The target was a type III secretion system chaperone from Hyphomicrobiales, and the sequence used may be one domain of it. Chaperones of this class bind bacterial secretion proteins before export. The binder was a nanobody of 122 residues. Everything said here about structure and binding comes from computational prediction, not from measurement.

Target sequence: MPTATYLALIKEMGAHIGLPDMEADEGGYLAITLEKLTLHLQYDEEEDEVALFARLGEVEEDRTEAIYAMLLGANLFWQGTRGATLAIEPSGGSVFFMDRRALPVLRADSLVSWIERFHEMAAYWSNRLAVANEGGPIGVADDEISIPTSDRQTYTISPSFIRG

Starting binder sequence: QVQLQESGGGLVQAGGSLRLSCAASGNISRFPAAGWYRQAPGKEREFVAGIYNFGFTYYADSVKGRFTISRDNAKNTVYLQMNSLKPEDTAVYYCAVGRKLWFLWGAEPAYWGQGTQVTVSS

Computed backbone of the complex, before any changes:
Amino acid sequence: MPTATYLALIKEMGAHIGLPDMEADEGGYLAITLEKLTLHLQYDEEEDEVALFARLGEVEEDRTEAIYAMLLGANLFWQGTRGATLAIEPSGGSVFFMDRRALPVLRADSLVSWIERFHEMAAYWSNRLAVANEGGPIGVADDEISIPTSDRQTYTISPSFIRG
Amino acid sequence: QVQLQESGGGLVQAGGSLRLSCAASGNISRFPAAGWYRQAPGKEREFVAGIYNFGFTYYADSVKGRFTISRDNAKNTVYLQMNSLKPEDTAVYYCAVGRKLWFLWGAEPAYWGQGTQVTVSS
């Protein structure tokens, strides 16, 4: 059950980005599609936090060890993730990219910035996973991986649900 | 307060099918995660299947390909379709909902159902 503060923050973000009808559902959930990647926001009432996450794809079964090592290496001190976390869902091998923030530290402008930076990294890792799954390079054994931080992206925003 | 009530259990021969339903007394859409667990006599309760509010599903290895979880928020109901049943599937089946996306990793579910017996004869 999301707080009034969280609901107001989502509305304010929507106004910031020209989508005044944006709102979370009754459970505090919202989906935003940026280009070809769906980003999910979920309010965590127990911690008073907002979770931000995306499903990047699945790990190809014949390369799992190398791909897992790449993903774990990126998490080391968060150098490859800009503070977020790469993880696998253990029963099916889906790769998730996820981050979280305490609600009190968020404002509409910082929420937008957080989503945009998160999307840049999620898109980068979605592409790295696709390349690795197709037999392409896995950079775990190379020098320290540099993650691009400045690519401009054009996106379309789709609110998750419309309430009546 | 949410109360969960399972139904659809019973006796079935190996290779058969059952569909379990879990009806909620409250608004199930408030819970990011819902799932099914089972407990056979003398064993610990084990995870069977889970579904998140964003549609992602996942399964224990022992039931993959045979069981399907689904969720109908309008009806406040979670379902478990069980096909190709085996004697090893005999257990009391419990549905559960969680307030966290990760309640299935050792976090406690917010609510449990009372359970429904499934018995698979050989």

Both chains were numbered sequentially from their first residue. The site on the target combined a strand surface with neighboring loops. Its strands supplied aromatic residues (Y29, F53, F96), polar or charged ones (H40, Q42, D44, R55, E89, S94) and the small A51 and G93. The loops added M1, D25, E26, G27, E46, E47, P90, S91 and G92. The surface was thus greasy in the middle and largely acidic around it.

In the starting model, binder F54 and F56 in CDR2 covered the aromatic strands, and N53 hydrogen-bonded to target Q42. From CDR3, R99 and K100 faced the acidic residues, L101 lay against Q42 and F53, and W105 rested on E89 and P90. Binder P32 touched Q42, and the K64 side chain hydrogen-bonded to the backbone of S91. This design was the first template.

## Mutant 1: N53R/Y59Q/R99K

In the N53R/Y59Q/R99K variant, the interaction with the target was predicted to be greatly weakened, and the template was kept. Template N53 lay against target Y29 and hydrogen-bonded to Q42, Y59 used its backbone to hydrogen-bond to S91, and R99 formed a salt bridge with E45. None of the three replacements could be placed reliably. R99K kept its positive charge, whereas N53R put a much larger, charged side chain where a compact polar one had fitted, which may have contributed.

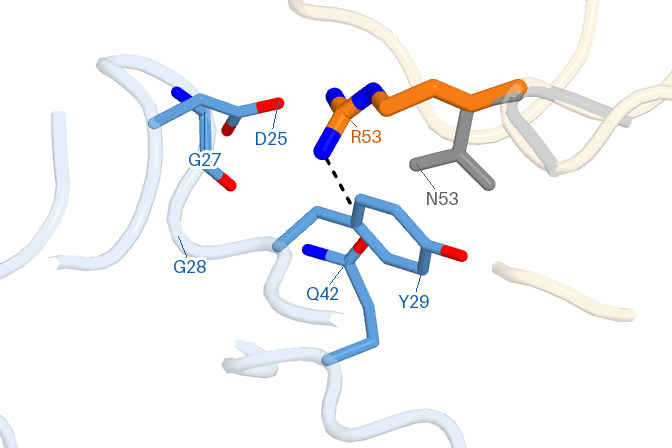
Close-up of N53R, with the old side chain in gray, the new one in orange and target residues, including Y29 and Q42, in blue. Dashes in these pictures mark polar contacts in a single prediction; the text follows the consensus of the predictions, so the two can differ.

## Mutant 2: N27R/F54V/Y58E

Predicted binding verdict, N27R/F54V/Y58E in the binder: much worsened. The template stayed as it was. Its N27 hydrogen-bonded to target E26, F54 filled a patch formed by Y29, H40, F53 and F96, and Y58 lay against E89 and S91. The model gave no dependable position for any of the new side chains. Y58E brought a negative charge toward the acidic E89, so repulsion was a plausible part of the loss, though the three mutations were not separated.

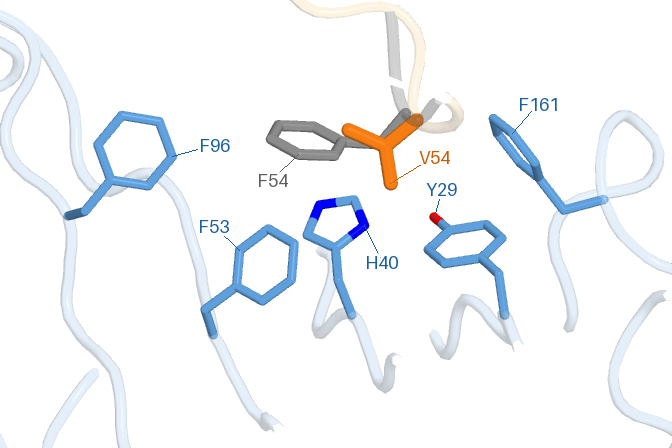
Close-up of F54V with target residues Y29, H40, F53 and F96.

## Mutant 3: F56Y/W105Y

Bottom line on F56Y/W105Y: improved predicted binding. Both mutations were carried into the template. F56 had contacted target R55, E89, S94 and F96; Y56 kept all four contacts and added hydrogen bonds to E89 and S94. W105 had rested on E89 and P90; Y105 kept P90 and hydrogen-bonded to E89. The likely reason was that tyrosine kept an aromatic ring while adding a hydroxyl group suited to this polar edge. The share owed to each mutation was unknown.

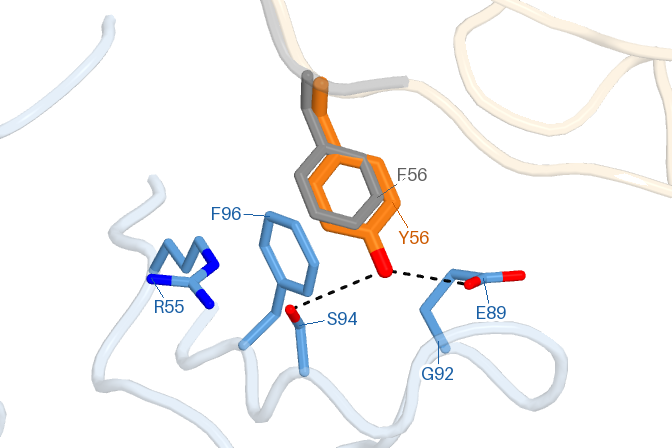
Close-up of F56Y with target residues R55, E89, S94 and F96.

## Mutant 4: N53M/Y56S/Y105P

On this reading, N53M/Y56S/Y105P was a large predicted loss for binding, and the template was retained. It had N53 hydrogen-bonded to target Q42, Y56 spread over R55, E89, S94 and F96 with two hydrogen bonds, and Y105 bonded to E89 beside P90. None of the new side chains settled into a trustworthy position. Serine at 56 was probably too small to replace the broad aromatic contact, but three contact positions had changed together.

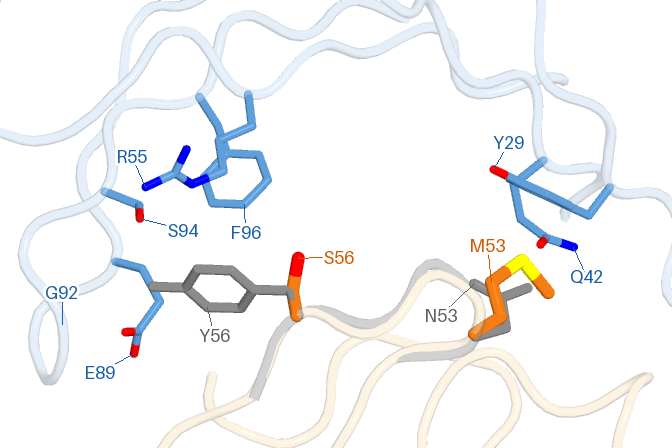
Close-up of Y56S and N53M, laid onto the earlier design's pose, with target residues Y29, Q42, R55, E89, S94 and F96.

## Mutant 5: N53Q/Y58H

Summary line: N53Q/Y58H and predicted binding to the target. Direction: steeply downward. The template did not change. Its N53 had hydrogen-bonded to target Q42; Q53 instead hydrogen-bonded to D25 and lay against Y29. Y58 had rested on E89, and H58 did the same while gaining a hydrogen bond to S91. Contacts had been exchanged or even added, so they did not account for so large a drop.

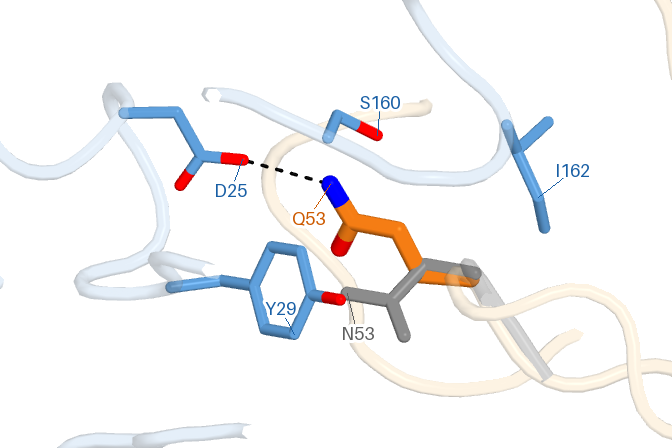
Close-up of N53Q, with the old binder laid onto the new pose, and target residues D25 and Y29.

## Mutant 6: P32F/Y105F

In silico, the P32F/Y105F variant's affinity declined relative to the running best, and neither mutation was kept. P32 had touched target Q42; F32 reached both Q42 and F53, while binder L101 lost its own contact with F53. Y105 had hydrogen-bonded to E89 and rested on P90; F105 kept only P90. Phenylalanine has no hydroxyl group, which explained the missing hydrogen bond, but whether that or the crowding near F53 lowered the prediction remained open.

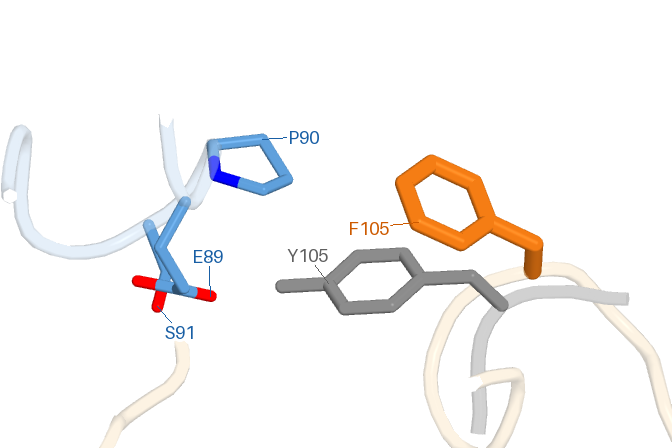
Close-up of Y105F with target residues E89, P90 and S91.

## Mutant 7: S29R/Y58S/G106T

In the S29R/Y58S/G106T variant, the interaction with the target was predicted to be strengthened, and all three mutations joined the template. S29 had hydrogen-bonded to target E26, whereas R29 only grazed E26 and G27. Y58 had rested on E89; S58 made just slight contact with E89 and S91. Neither G106 nor T106 held a steady target contact. The direct contacts had become lighter, so they did not explain the gain.

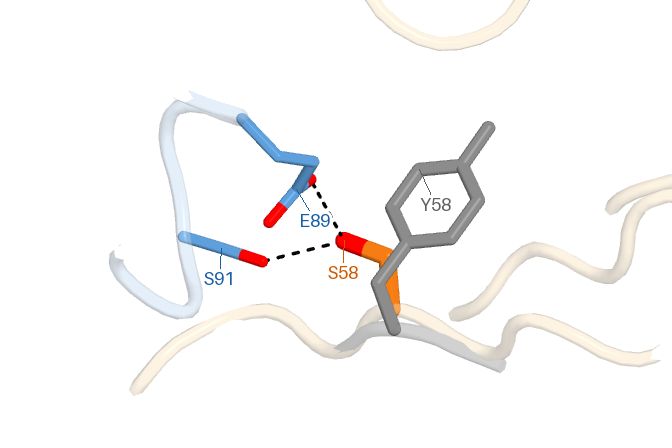
Close-up of Y58S, with the old binder laid onto the new pose, and target residues E89 and S91.

## Mutant 8: R99Y/Y105W

Predicted binding verdict, R99Y/Y105W in the binder: worsened. The template stood. Its R99 had formed a salt bridge with target E45; Y99 lay against E45 and E46 instead. Y105 had hydrogen-bonded to E89 and touched P90, while W105 covered E89, P90 and S91 without that bond. Binder R30 also gained contact with M1. Swapping a positive charge for a neutral ring beside acidic residues may have contributed, but the tryptophan could not be excluded as a cause.

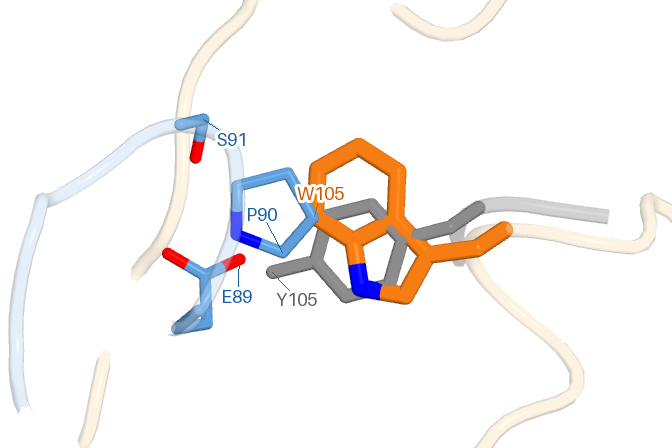
Close-up of Y105W with target residues E89, P90 and S91.

## Mutant 9: F54N/Y56H/S58Y

Bottom line on F54N/Y56H/S58Y: much poorer predicted binding, with nothing carried forward. Template F54 filled the patch of target Y29, H40, F53 and F96. Y56 covered R55, E89, S94 and F96 and hydrogen-bonded to E89 and S94, while S58 made light contact with E89 and S91. The replacements had no reliable placement. F54N offered a small polar group to a mainly aromatic patch, a likely mismatch, though its two partners clouded the comparison.

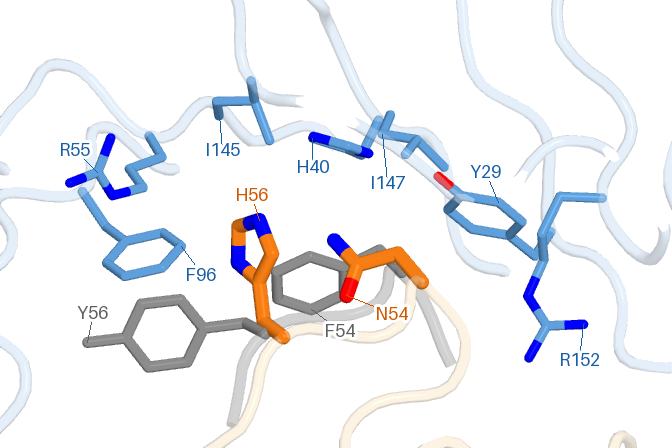
Close-up of Y56H and F54N, laid onto the earlier design's pose, with target residues Y29, H40, R55 and F96.

## Mutant 10: R29A/P32S/Y56V

On this reading, R29A/P32S/Y56V was a large predicted loss for binding, and the template was unchanged. Y56 had contacted target R55, E89, S94 and F96 and hydrogen-bonded to E89 and S94; V56 kept only F96. The slight contacts of R29 with E26 and G27 vanished in A29, S32 held Q42 more loosely than P32 had, and N53 lost Y29. Valine lacks both the ring and the hydroxyl group of tyrosine, which probably accounted for the contacts lost at 56.

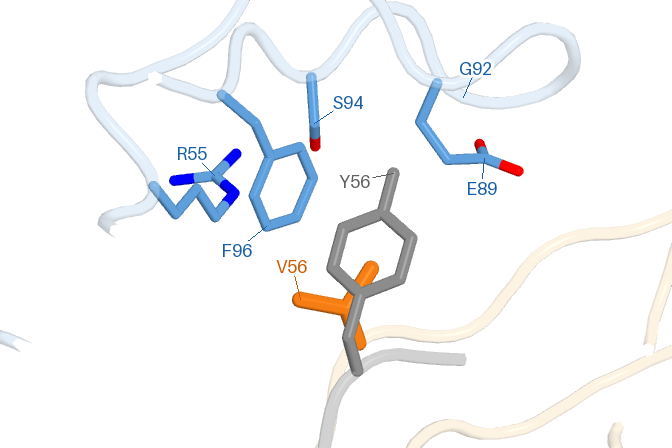
Close-up of Y56V with target residues R55, E89, S94 and F96.

## Mutant 11: W102F/Y105F

Summary line: W102F/Y105F and predicted binding to the target. Direction: none, or nearly so. The template was kept. W102 had lightly touched target D44, and F102 made no steady contact. F105 still lay against E89 and P90 but lost the hydrogen bond of Y105 to E89. Elsewhere, binder R29 formed a salt bridge with E26 and R30 reached M1. These gains may have offset the lost bond. Y105F was therefore not always costly, which made P32F a stronger suspect in the earlier P32F/Y105F mutant.

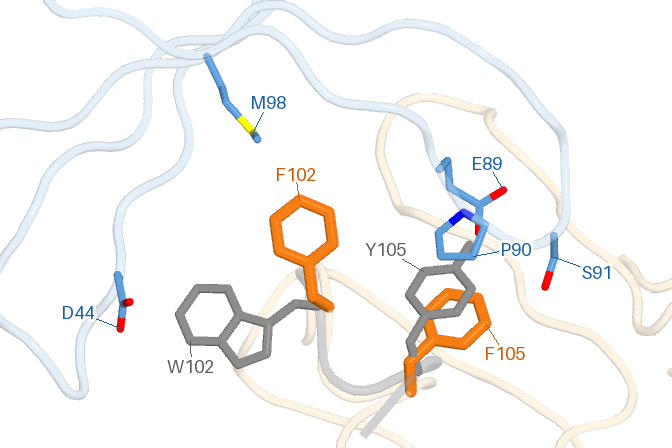
Close-up of Y105F and W102F with target residues D44, E89, P90 and S91.

## Mutant 12: R29N/G55D/Y56D

In silico, the R29N/G55D/Y56D variant's affinity declined sharply relative to the running best, and the template was retained. Y56 had covered target R55, E89, S94 and F96 with hydrogen bonds to E89 and S94; D56 had only a salt bridge with R55. N29 lost the light contacts of R29, and neither G55 nor D55 touched the target steadily. R30 gained M1, and Y52 gained a hydrogen bond to E89. Two added acids near the acidic E89 were probably unfavorable despite the new salt bridge.

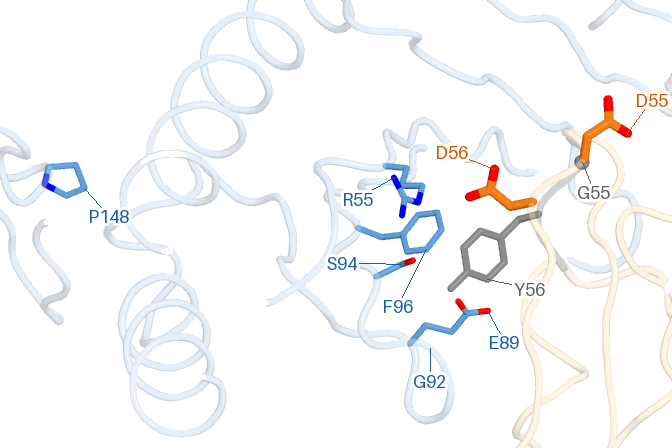
Close-up of Y56D and G55D with target residues R55, E89, S94 and F96.

## Mutant 13: T57P/W102R

In the T57P/W102R variant, the interaction with the target was predicted to be strengthened, and both mutations entered the template. Neither T57 nor P57 made a steady target contact. W102 had touched target D44 only lightly, and R102 held no steady contact at all. The gain therefore had no explanation in the direct contacts, and the two mutations were not tested apart.

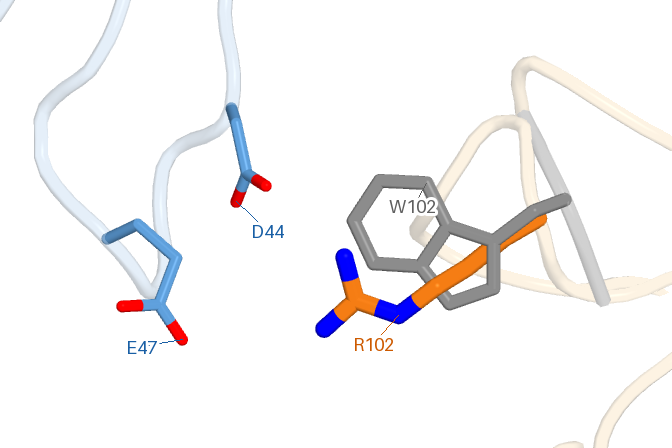
Close-up of W102R with target residues D44 and E47.

## Mutant 14: R29S/F103G

Predicted binding verdict, R29S/F103G in the binder: much worsened. The template was kept. Its R29 now formed a salt bridge with target D25, which S29 replaced with slight contact to E26 and G27. F103 had no steady target contact, nor did G103. Even so, N53 lost Y29 and K100 lost its salt bridge with D44. Replacing a bulky aromatic residue with glycine may have disturbed CDR3 indirectly, but R29S had changed at the same time.

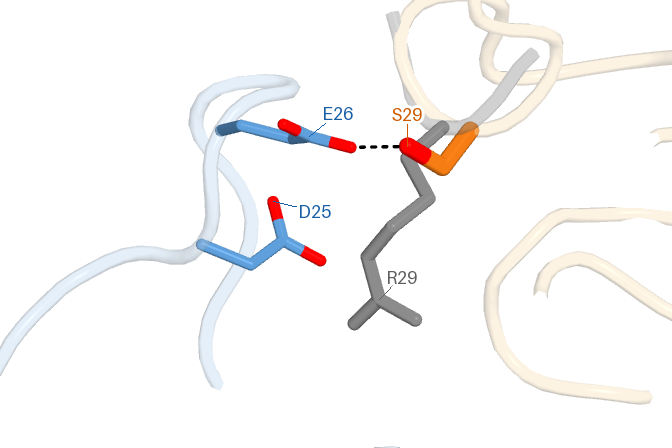
Close-up of R29S with target residues D25 and E26.

## Mutant 15: N53V/R102H

Bottom line on N53V/R102H: poorer predicted binding, and no change to the template. N53 had lain against target Y29 and hydrogen-bonded to Q42; V53 kept Y29 but lost the bond, as expected of a nonpolar side chain. R102 and H102 both lacked steady target contact. The lost hydrogen bond was a reasonable partial explanation, with the effect of R102H unresolved.

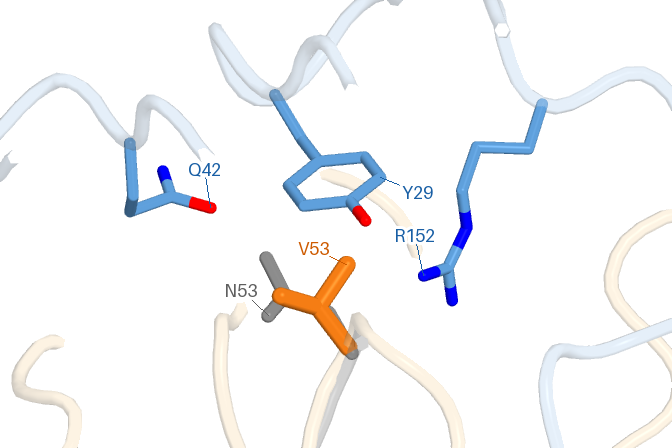
Close-up of N53V, with the old binder laid onto the new pose, and target residues Y29 and Q42.

## Mutant 16: I28L/R29S/L104I

On this reading, I28L/R29S/L104I was close to a non-event for predicted binding, and the template stayed in place. R29 had formed a salt bridge with target D25, while S29 only brushed D25, E26 and G27. Positions 28 and 104 had no steady target contact before or after. The salt bridge thus appeared dispensable in this setting. That shifted suspicion for the R29S/F103G loss toward F103G, unless I28L or L104I had compensated here.

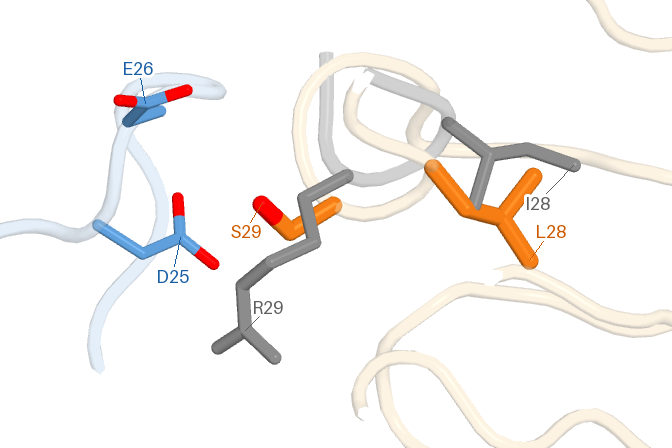
Close-up of R29S and I28L with target residues D25 and E26.

## Mutant 17: F54I/L101T

Summary line: F54I/L101T and predicted binding to the target. Direction: steeply downward. The template was not replaced. Its F54 filled the patch of target Y29, H40, F53 and F96, and L101 lay against Q42 and F53. Neither I54 nor T101 could be placed with confidence. Isoleucine is greasy but not aromatic, and threonine is more polar than leucine, so both probably suited this patch less well.

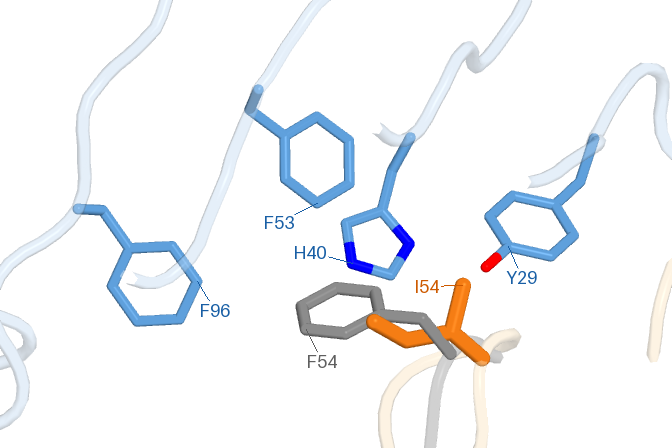
Close-up of F54I, laid onto the earlier design's pose, with target residues Y29, H40, F53 and F96.

## Final design

The best design overall was the T57P/W102R mutant, which also carried S29R, F56Y, Y58S, W105Y and G106T. It was predicted to bind far better than the starting design, with moderate confidence in its modeled interface.

Final binder sequence: QVQLQESGGGLVQAGGSLRLSCAASGNIRRFPAAGWYRQAPGKEREFVAGIYNFGYPSYADSVKGRFTISRDNAKNTVYLQMNSLKPEDTAVYYCAVGRKLRFLYTAEPAYWGQGTQVTVSS

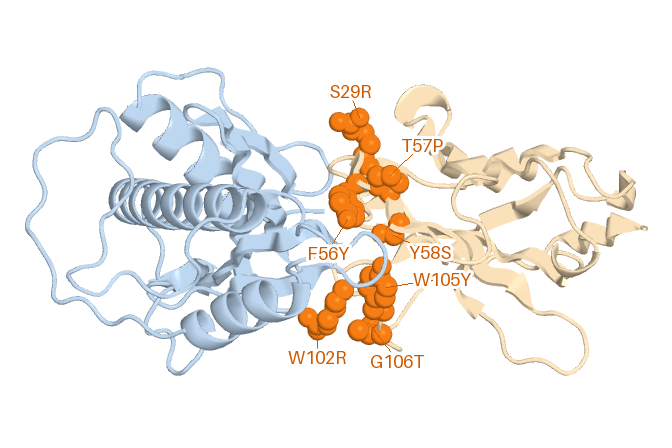
The whole final complex, with the target in pale blue, the binder in pale orange and the side chains that differ from the start as orange spheres.

## What this target wants from a binder

The predictions favored an aromatic core in CDR2. Position 54 called for phenylalanine against Y29, H40, F53 and F96: valine, asparagine and isoleucine all appeared in much weaker mutants, though never alone. Position 56 favored tyrosine, which joined ring contact to hydrogen bonds with E89 and S94; serine, histidine, valine and aspartate all came with large losses. Asparagine was the best residue tried at 53, where larger or nonpolar replacements accompanied losses.

At 105, tyrosine was a sound choice, but phenylalanine was tolerated once. Proline at 32 and leucine at 101 were worth keeping, on evidence from combined mutations only. K100 matched the acidic D44, E46 and E47, and K64 held the S91 backbone; neither was mutated. Arginine at 29 could pair with D25, yet serine matched it in one combination. Serine at 58 and the changes at 57, 102 and 106 came with gains that contacts did not explain.

The predictions advised against adding acids near E89, shrinking or removing the rings at 54 and 56, and assuming that a residue without target contact, such as F103, could be changed freely.